Designing an antibody Fv against a bacterial transcriptional regulator

The site on this bacterial transcriptional regulator mixes charged side chains with small and medium nonpolar ones, mostly on helices and loops. A binder has to cover the nonpolar surface while offering partners to any polar groups it cuts off from water.

Target sequence: MAEVLSALADPTRRRILDALAAHGEATATVLATELPVSRQAIVKHLGVLDQAGLVAGHRAGREARYRVIPERLGITARWMDRLAADWDTRLSVIKQLAEDPAADTPPAESRASEQPKAP

Starting Fv: VH: QVQLVQSGAEVKKPGASVKVSCKASGYTLTGWFMHWVRQAPGQGLEWMGRINPYEGKAKYAPRLQDRVTMTRDTSTSTVYMELSSLRSEDTAVYYCARNDFPTSLAYWGQGTTVTVSS VL: DVVMTQSPLSLPVTLGQPASISCKSSQSLSSPELPNRLHWFQQRPGQSPRRLIYKASDRASGVPDRFSGSGSGTDFTLKISRVEAEDVGVYYCMQSIQLPYTFGQGTRLEIK

Folding the sequences together gives this model.
């Protein structure tokens, strides 16, 4: 999971995934016609995405053609959904405590003001 | 939401230069090519060139390459198109446009009218 | 340069009837690496162009399904199954297979 999140942190890698989805399948050369990123940098990014299991390449001629692997993205998306749901629950409890005067009020302020007027 | 907002209309004399700006919002400027397209009154669309806003390098249509310069300022998320040695035939609406995948000019600015008259 | 030729250049259509616009290129708009680099745009009166169809047949987001594109190689067609009043404007094809990118001359669609 950390490897997938690290791979997705880079905006260029996310744009590469979007470009692959739009093409279905593409080579690094094709991706270089779509993004202001050198072909060499795209090859490096595809390597990172491949190691994270987010894309797969296969030979079809002189260059590997890459596609997105939906299964790993689906697993990651479900994990994020669970995380968001967990935090919604936590935030709902925090909101409840903040809005309930009795629950959020410390035991009645022990001393009214701590300092009476000095003479 | 991707928005491209261009500078206002310009009136120029033959021989002058014009510089049109296109301010991008809703995305990171340097992640996408930006294109310029113009349209003379009652005429079709003519692609003028594109800029790689990360590097600041551009590729131009051969008909215009001696007179057009495209630049960008990443700190203001703005690209510029400058056309020099203006002629009456350069009277047109000038558009900036950003591609989506595959390259297909998905987002367009509102256009900037440039009028070249004596 | 790739020459893009549209026909017809003027297309009067009765509301509710179909419309068809042809775009022909001087060379193939696909290769093993770059399939179907042909796109369609609509320009309503007084507005900026709007992408309708990309990759010859894929509808852009928000485009009604009465618009469809087809074709491959050098011959492409945009069809509107039932023309509505809001469809008035000029339609352009564009190739993005090689620089400089080029557009067809435009087809002006009007309601007669």
């Amino acid at each position: 999971m950390a490897e997938v999140l690290s791979a997705l942190a880079d905006p260029t890698r996310r744009r590469i995934l979007d470009a692959l989805a739009a093409h279905g399948e593409a080579t690094a050369t094709v991706l270089a016609t779509e993004l202001p990123v050198s072909r060499q940098a795209i090859v490096k990014h595809l390597g990172v995405l491949d190691q994270a299991g987010l894309v797969a390449g296969h030979r079809a001629g002189r260059e590997a053609r890459y596609r997105v692997i939906p299964e790993r993205l689906g697993i990651t998306a479900r994990w994020m959904d669970r995380l968001a749901a967990d935090w919604d629950t936590r935030l709902s409890v925090i909101k409840q405590l903040a809005e309930d005067p009795a629950a959020d009020t410390p035991p009645a302020e022990s001393r009214a003001s701590e300092q009476p007027k000095a003479p | 939401q991707v928005q491209l907002v261009q500078s206002g209309a310009e009136v120029k004399k033959p021989g002058a230069s014009v510089k049109v700006s296109c301010k991008a919002s809703g995305y990171t400027l340097t992640g996408w090519f930006m294109h310029w397209v113009r349209q003379a009154p009652g005429q079709g669309l003519e692609w003028m060139g594109r800029i790689n806003p990360y590097e600041g390098k551009a590729k131009y249509a051969p008909r215009l390459q001696d007179r057009v310069t495209m630049t960008r300022d990443t700190s203001t998320s703005t690209v510029y198109m400058e056309l020099s040695s203006l002629r009456s035939e350069d009277t047109a609406v000038y558009y900036c446009a950003r591609n989506d995948f595959p390259t297909s000019l998905a987002y367009w600015g509102q256009g900037t009218t440039v009028t070249v008259s004596s | 340069d790739v020459v893009m030729t549209q026909s017809p250049l003027s297309l009067p259509v009765t509301l509710g009837q179909p419309a068809s616009i042809s775009c022909k290129s001087s060379q193939s708009l696909s290769s093993p690496e770059l399939p179907n680099r042909l796109h369609w745009f609509q320009q309503r009166p007084g507005q900026s162009p709007r992408r309708l169809i990309y990759k010859a047949s894929d509808r852009a987001s928000g485009v009604p399904d009465r618009f469809s594109g087809s074709g491959s190689g050098t011959d492409f067609t945009l069809k509107i199954s039932r023309v509505e009043a809001e469809d008035v404007g000029v339609y352009y094809c564009m190739q993005s297979i090689q620089l400089p990118y080029t557009f067809g001359q435009g087809t002006r669609l009007e309601i007669k």

All structures and binding effects here are computed rather than measured, so however believable, they remain predictions. Binder residues are marked heavy or light and numbered sequentially along each chain, not by an antibody scheme. Each variant is made from the running best, initially the starting Fv, and compared with it.

1. What happens on changing heavy glycine 31 to tryptophan, in CDR-H1? Predicted affinity is far lower. The backbone of heavy Gly31 hydrogen-bonds to target Arg15, whereas the variant cannot be placed reliably on the target. A large ring may not fit here, or the loop may need glycine's flexibility.

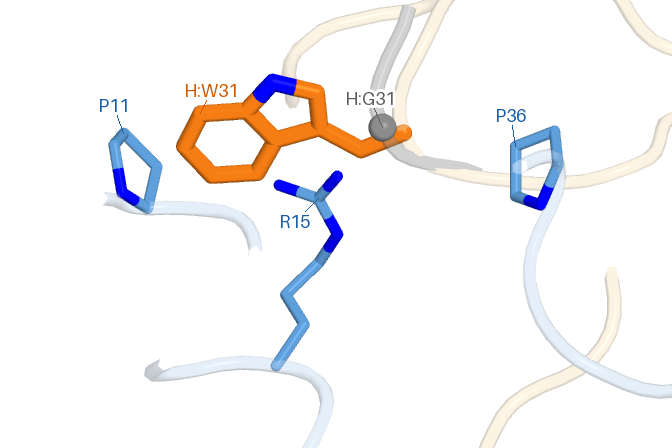
Heavy glycine 31 to tryptophan, with the old residue gray, the new one orange, and target Pro11, Arg15 and Pro36 blue. These views use one predicted model apiece and draw its polar contacts as dashes; the description keeps to bonds found in a majority of the models.

2. How does the design respond to heavy asparagine 52 to tryptophan (CDR-H2) with heavy phenylalanine 101 to methionine (CDR-H3)? It underperforms badly in silico. Heavy Asn52 rests against target Pro36, and heavy Phe101 against target Arg15, Asp18, Ala19, Glu34 and Leu35. No dependable binding mode emerges for the variant, and either change could be responsible.

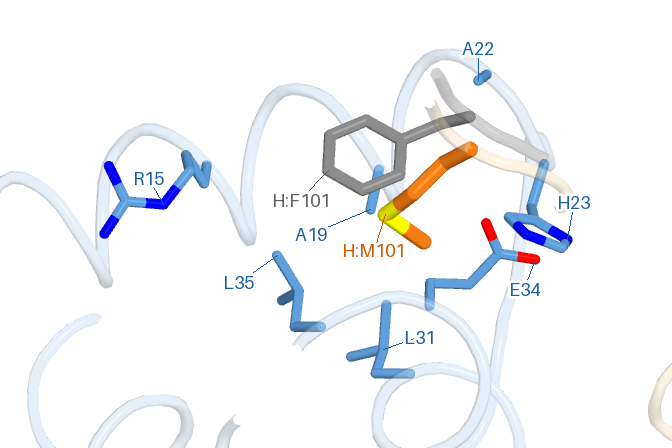
Heavy phenylalanine 101 to methionine, overlaid on the earlier pose near target Arg15, Ala19, Glu34 and Leu35.

3. What about heavy threonine 30 to tyrosine (CDR-H1) with heavy asparagine 99 to arginine (CDR-H3)? The modelled interface deteriorates sharply. The original residues only graze target Pro36 and Glu34, respectively. Their larger replacements might crowd the site, but the variant's position is too uncertain to tell.

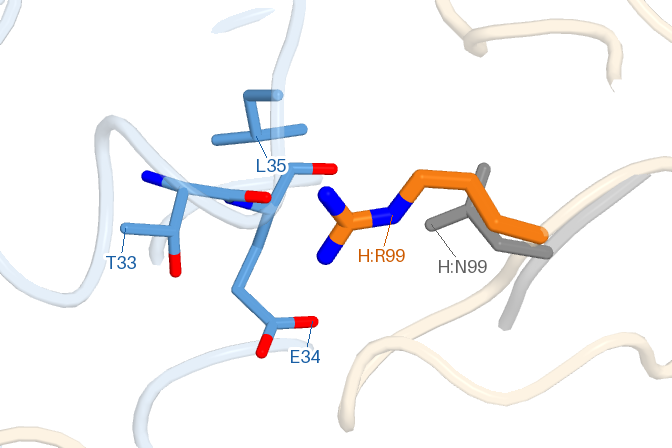
Heavy asparagine 99 to arginine, overlaid on the earlier pose beside target Thr33, Glu34 and Leu35.

4. What follows from heavy tyrosine 54 to asparagine, in CDR-H2? Predicted affinity is higher, and this variant becomes the running best. Both the aromatic ring and the smaller amide just brush target Pro36, so the contacts do not explain the gain.

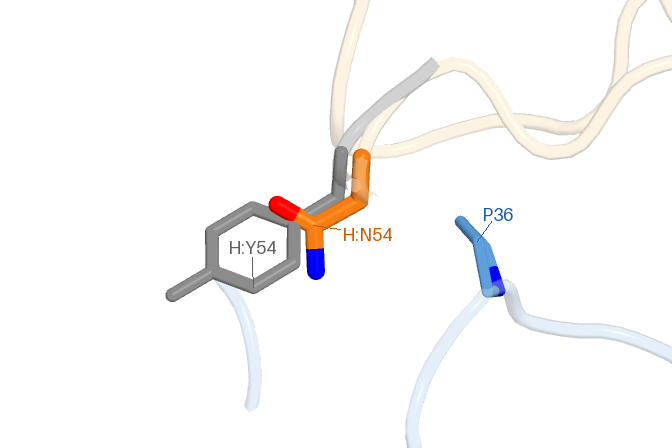
Heavy tyrosine 54 to asparagine, beside target Pro36.

5. How does light leucine 34 to tyrosine, in CDR-L1, fare? Predicted affinity is about the same, and leucine stays. Either side chain lies against target Val30, suggesting that this nonpolar contact accepts a branched or an aromatic partner.

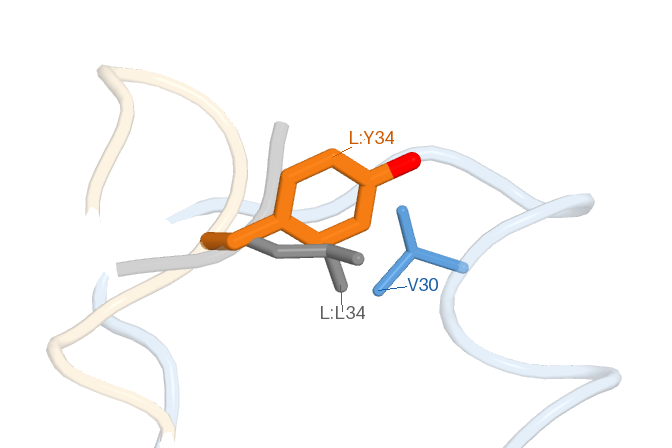
Light leucine 34 to tyrosine, beside target Val30.

6. What comes of heavy phenylalanine 101 to valine with light lysine 55 to methionine, in CDR-L2? The variant underperforms in silico. Of the ring's broad packing, valine keeps only target Ala19, and methionine cannot replace lysine's hydrogen bond to the backbone of target Ala22. Heavy Gly31 and Thr103 also lose their backbone hydrogen bonds, although heavy Asn99 gains one to the backbone of target Glu34. Both changes plausibly cost something.

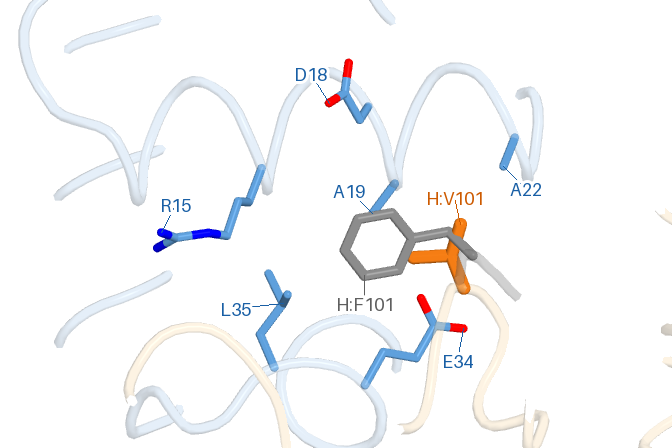
Heavy phenylalanine 101 to valine, among target Arg15, Asp18, Ala19, Glu34 and Leu35.

7. What is the effect of heavy asparagine 52 to proline with heavy proline 102 to asparagine, in CDR-H3? Predicted affinity is much lower. Beforehand, heavy Asn52 meets target Pro36, and heavy Pro102 skims target Ala22, His23 and Glu34. Afterwards, there is no trustworthy arrangement to inspect. Proline restricts the backbone, so adding or removing it could reshape either loop.

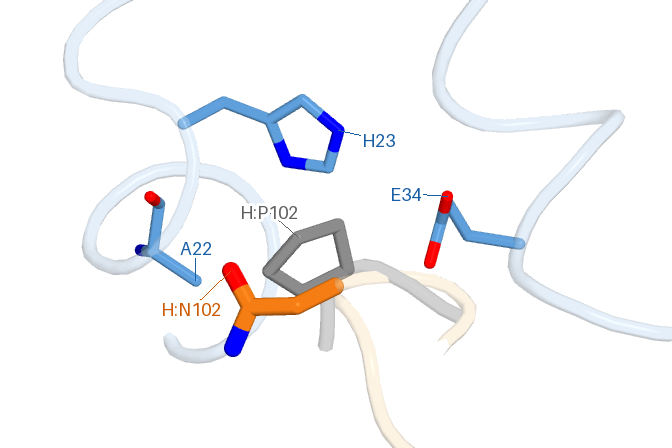
Heavy proline 102 to asparagine, overlaid on the earlier pose near target Ala22, His23 and Glu34.

8. How do heavy arginine 50 to leucine (CDR-H2) and heavy asparagine 99 to arginine do together? They underperform by a wide margin in silico. The original residues lightly touch target Thr33 and Glu34, respectively, and the variant finds no convincing placement. Arginine might seem a natural partner for that glutamate, but it has now appeared in two poorly performing pairs, though never alone.

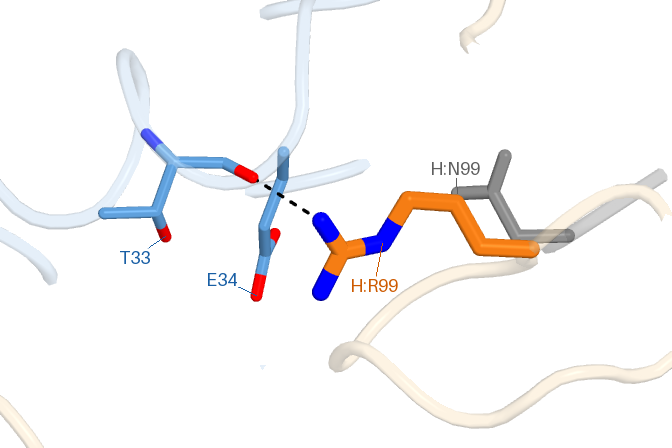
Heavy asparagine 99 to arginine, near target Thr33 and Glu34.

9. What results from heavy glycine 31 to glutamine with heavy proline 102 to histidine? The modelled interface deteriorates greatly. Glutamine packs against target Arg15 in place of the backbone hydrogen bond, while histidine makes only glancing contact. Around target Glu34, heavy Phe101 loses packing and heavy Thr103 trades its hydrogen bond for packing, although heavy Asn99 gains a bond. Light Lys55 also releases target Ala22, suggesting a shift across the interface.

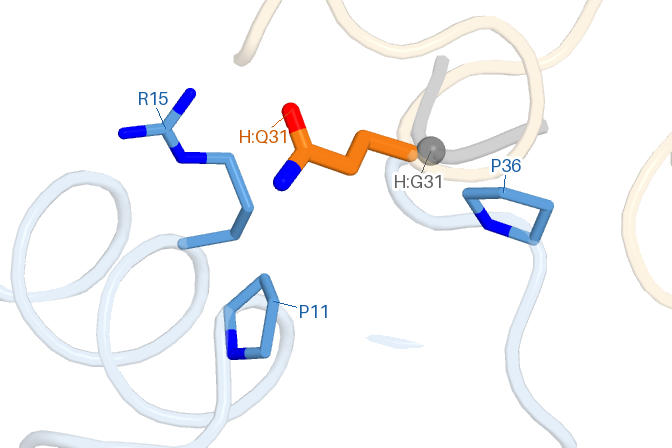
Heavy glycine 31 to glutamine, near target Pro11, Arg15 and Pro36.

10. And heavy threonine 30 to alanine with heavy proline 102 to tyrosine? Predicted affinity is lower. Alanine grazes target Pro36 as threonine does. Tyrosine lies against target Ala22 and His23 and hydrogen-bonds to the former's backbone, and its loop neighbours gain contacts too. However, heavy Gly31 loses its bond to target Arg15, and heavy Phe101 its packing with target Arg15 and Glu34. These losses may outweigh the gains.

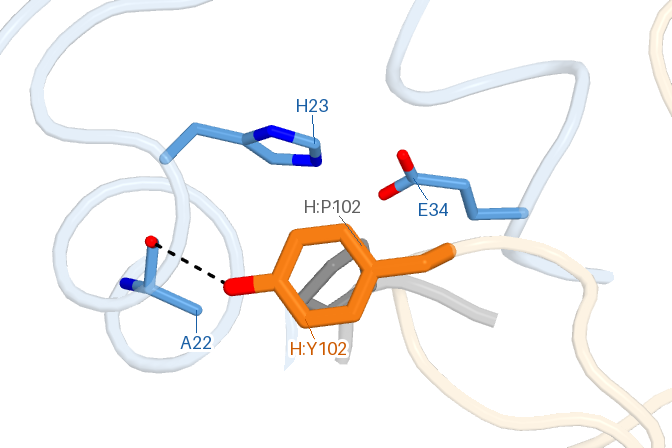
Heavy proline 102 to tyrosine, beside target Ala22, His23 and Glu34.

11. Where do heavy asparagine 54 to glutamate and heavy serine 104 to glycine, in CDR-H3, lead? The variant strongly underperforms in silico. Heavy position 54 still brushes target Pro36, and heavy 104 still has no lasting contact. At target Glu34, heavy Thr103 swaps its hydrogen bond for packing and heavy Asn99 gains a bond. Added charge or loop flexibility could be at fault, but the contacts do not settle it.

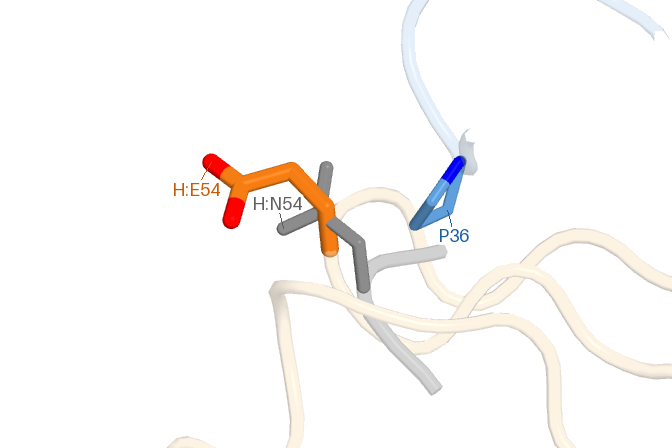
Heavy asparagine 54 to glutamate, beside target Pro36.

12. What does heavy proline 102 to arginine do alone? Predicted affinity is far lower. Proline's faint contacts with target Ala22, His23 and Glu34 give way to a complex that cannot be modelled with confidence. Every replacement here has accompanied a decline, which suggests that proline's rigid ring helps shape CDR-H3.

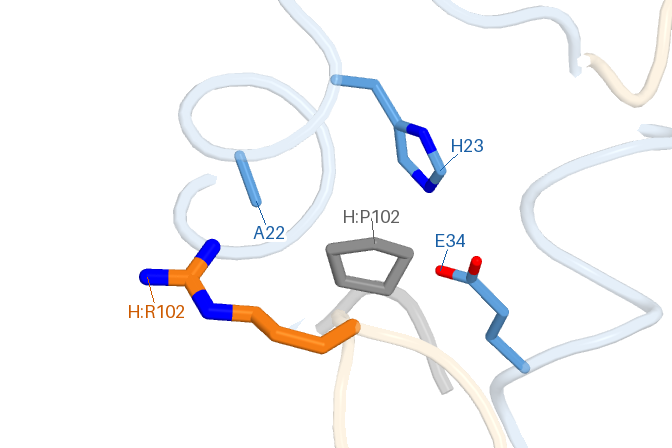
Heavy proline 102 to arginine, near target Ala22, His23 and Glu34.

13. How does heavy asparagine 99 to tyrosine combine with heavy phenylalanine 101 to glycine? The modelled interface deteriorates severely. Tyrosine, like asparagine, hardly reaches target Glu34, while glycine gives up all the phenylalanine's packing. Heavy Trp32 and Pro102 pick up nonpolar contacts, but heavy Thr103 loses its hydrogen bond. Removing the ring is a likely contributor.

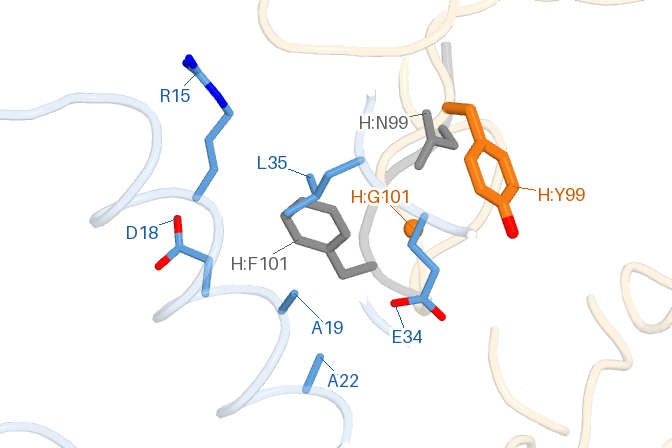
Heavy asparagine 99 to tyrosine and phenylalanine 101 to glycine, among target Arg15, Asp18, Ala19, Glu34 and Leu35.

14. What happens with heavy aspartate 100 to glycine and heavy threonine 103 to lysine, both in CDR-H3? The variant outperforms the running best in silico and replaces it. Lysine retains the backbone hydrogen bond to target Glu34, adds a bond to target Thr33 and lies against both. Heavy position 100 still only skims target Glu34, but removing its negative charge may ease repulsion. Either change could account for the gain, which comes even though light Arg37 loses its salt bridge to that glutamate.

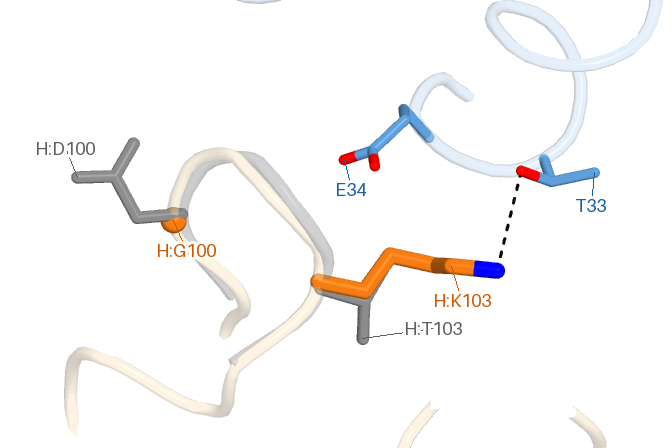
Heavy aspartate 100 to glycine and threonine 103 to lysine, beside target Thr33 and Glu34.

15. What comes of heavy asparagine 99 to histidine with heavy lysine 103 to serine? The modelled interface improves, and both changes are kept. Heavy Asn99 has no stable contact by this stage, whereas histidine hydrogen-bonds to target Glu34 and rests against it. Serine gives up target Thr33 but keeps the backbone bond to the glutamate and adds another hydrogen bond to it. The salt bridge from light Arg37 returns. Together, the changes probably satisfy this acidic residue more fully.

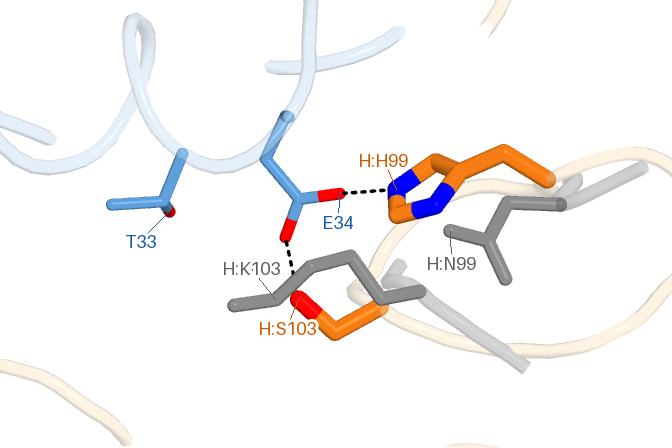
Heavy asparagine 99 to histidine and lysine 103 to serine, beside target Thr33 and Glu34.

Variant 15 is the overall best, with a confidently modelled interface and far higher predicted affinity than the start. Its new residues are heavy Asn54, His99, Gly100 and Ser103.

Final Fv: VH: QVQLVQSGAEVKKPGASVKVSCKASGYTLTGWFMHWVRQAPGQGLEWMGRINPNEGKAKYAPRLQDRVTMTRDTSTSTVYMELSSLRSEDTAVYYCARHGFPSSLAYWGQGTTVTVSS VL: DVVMTQSPLSLPVTLGQPASISCKSSQSLSSPELPNRLHWFQQRPGQSPRRLIYKASDRASGVPDRFSGSGSGTDFTLKISRVEAEDVGVYYCMQSIQLPYTFGQGTRLEIK

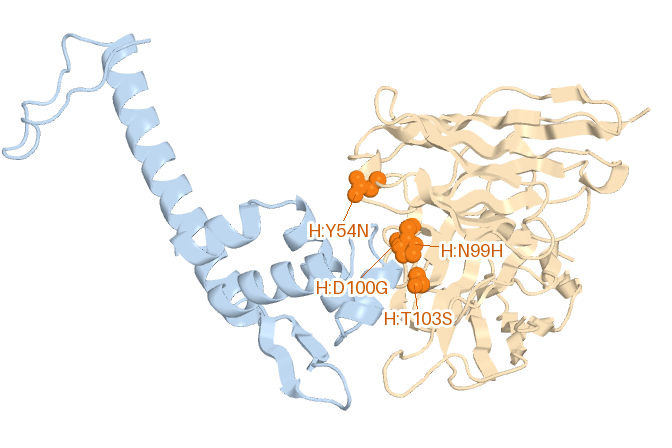
The final complex, with the target pale blue, the binder pale orange, and side chains that differ from the start as orange spheres.

The predictions favor surrounding target Glu34 with hydrogen-bond donors: histidine at heavy 99, serine at heavy 103 and a salt-bridging arginine at light 37, with glycine rather than an acid at heavy 100. They also favor aromatic cover, with heavy Phe101 spanning target Asp18, Ala19, Glu34 and Leu35. Heavy Trp32 on target Arg15 and heavy Phe33 on target Glu34 to Pro36 extend that cover, though they, like light Arg37, are never varied.

Around these, heavy Asn52 meets target Pro36, heavy Pro102 meets target Ala22 and His23, and heavy Arg50 and light Lys55 donate hydrogen bonds to the target backbone. Asparagine is preferred to tyrosine at heavy 54, while light 34 accepts leucine or tyrosine. The clearest changes to avoid are tryptophan at heavy 31 and arginine at heavy 102. On the weaker evidence of paired changes, the predictions also discourage other replacements at those positions, removal of the heavy Phe101 ring, and arginine or tyrosine at heavy 99.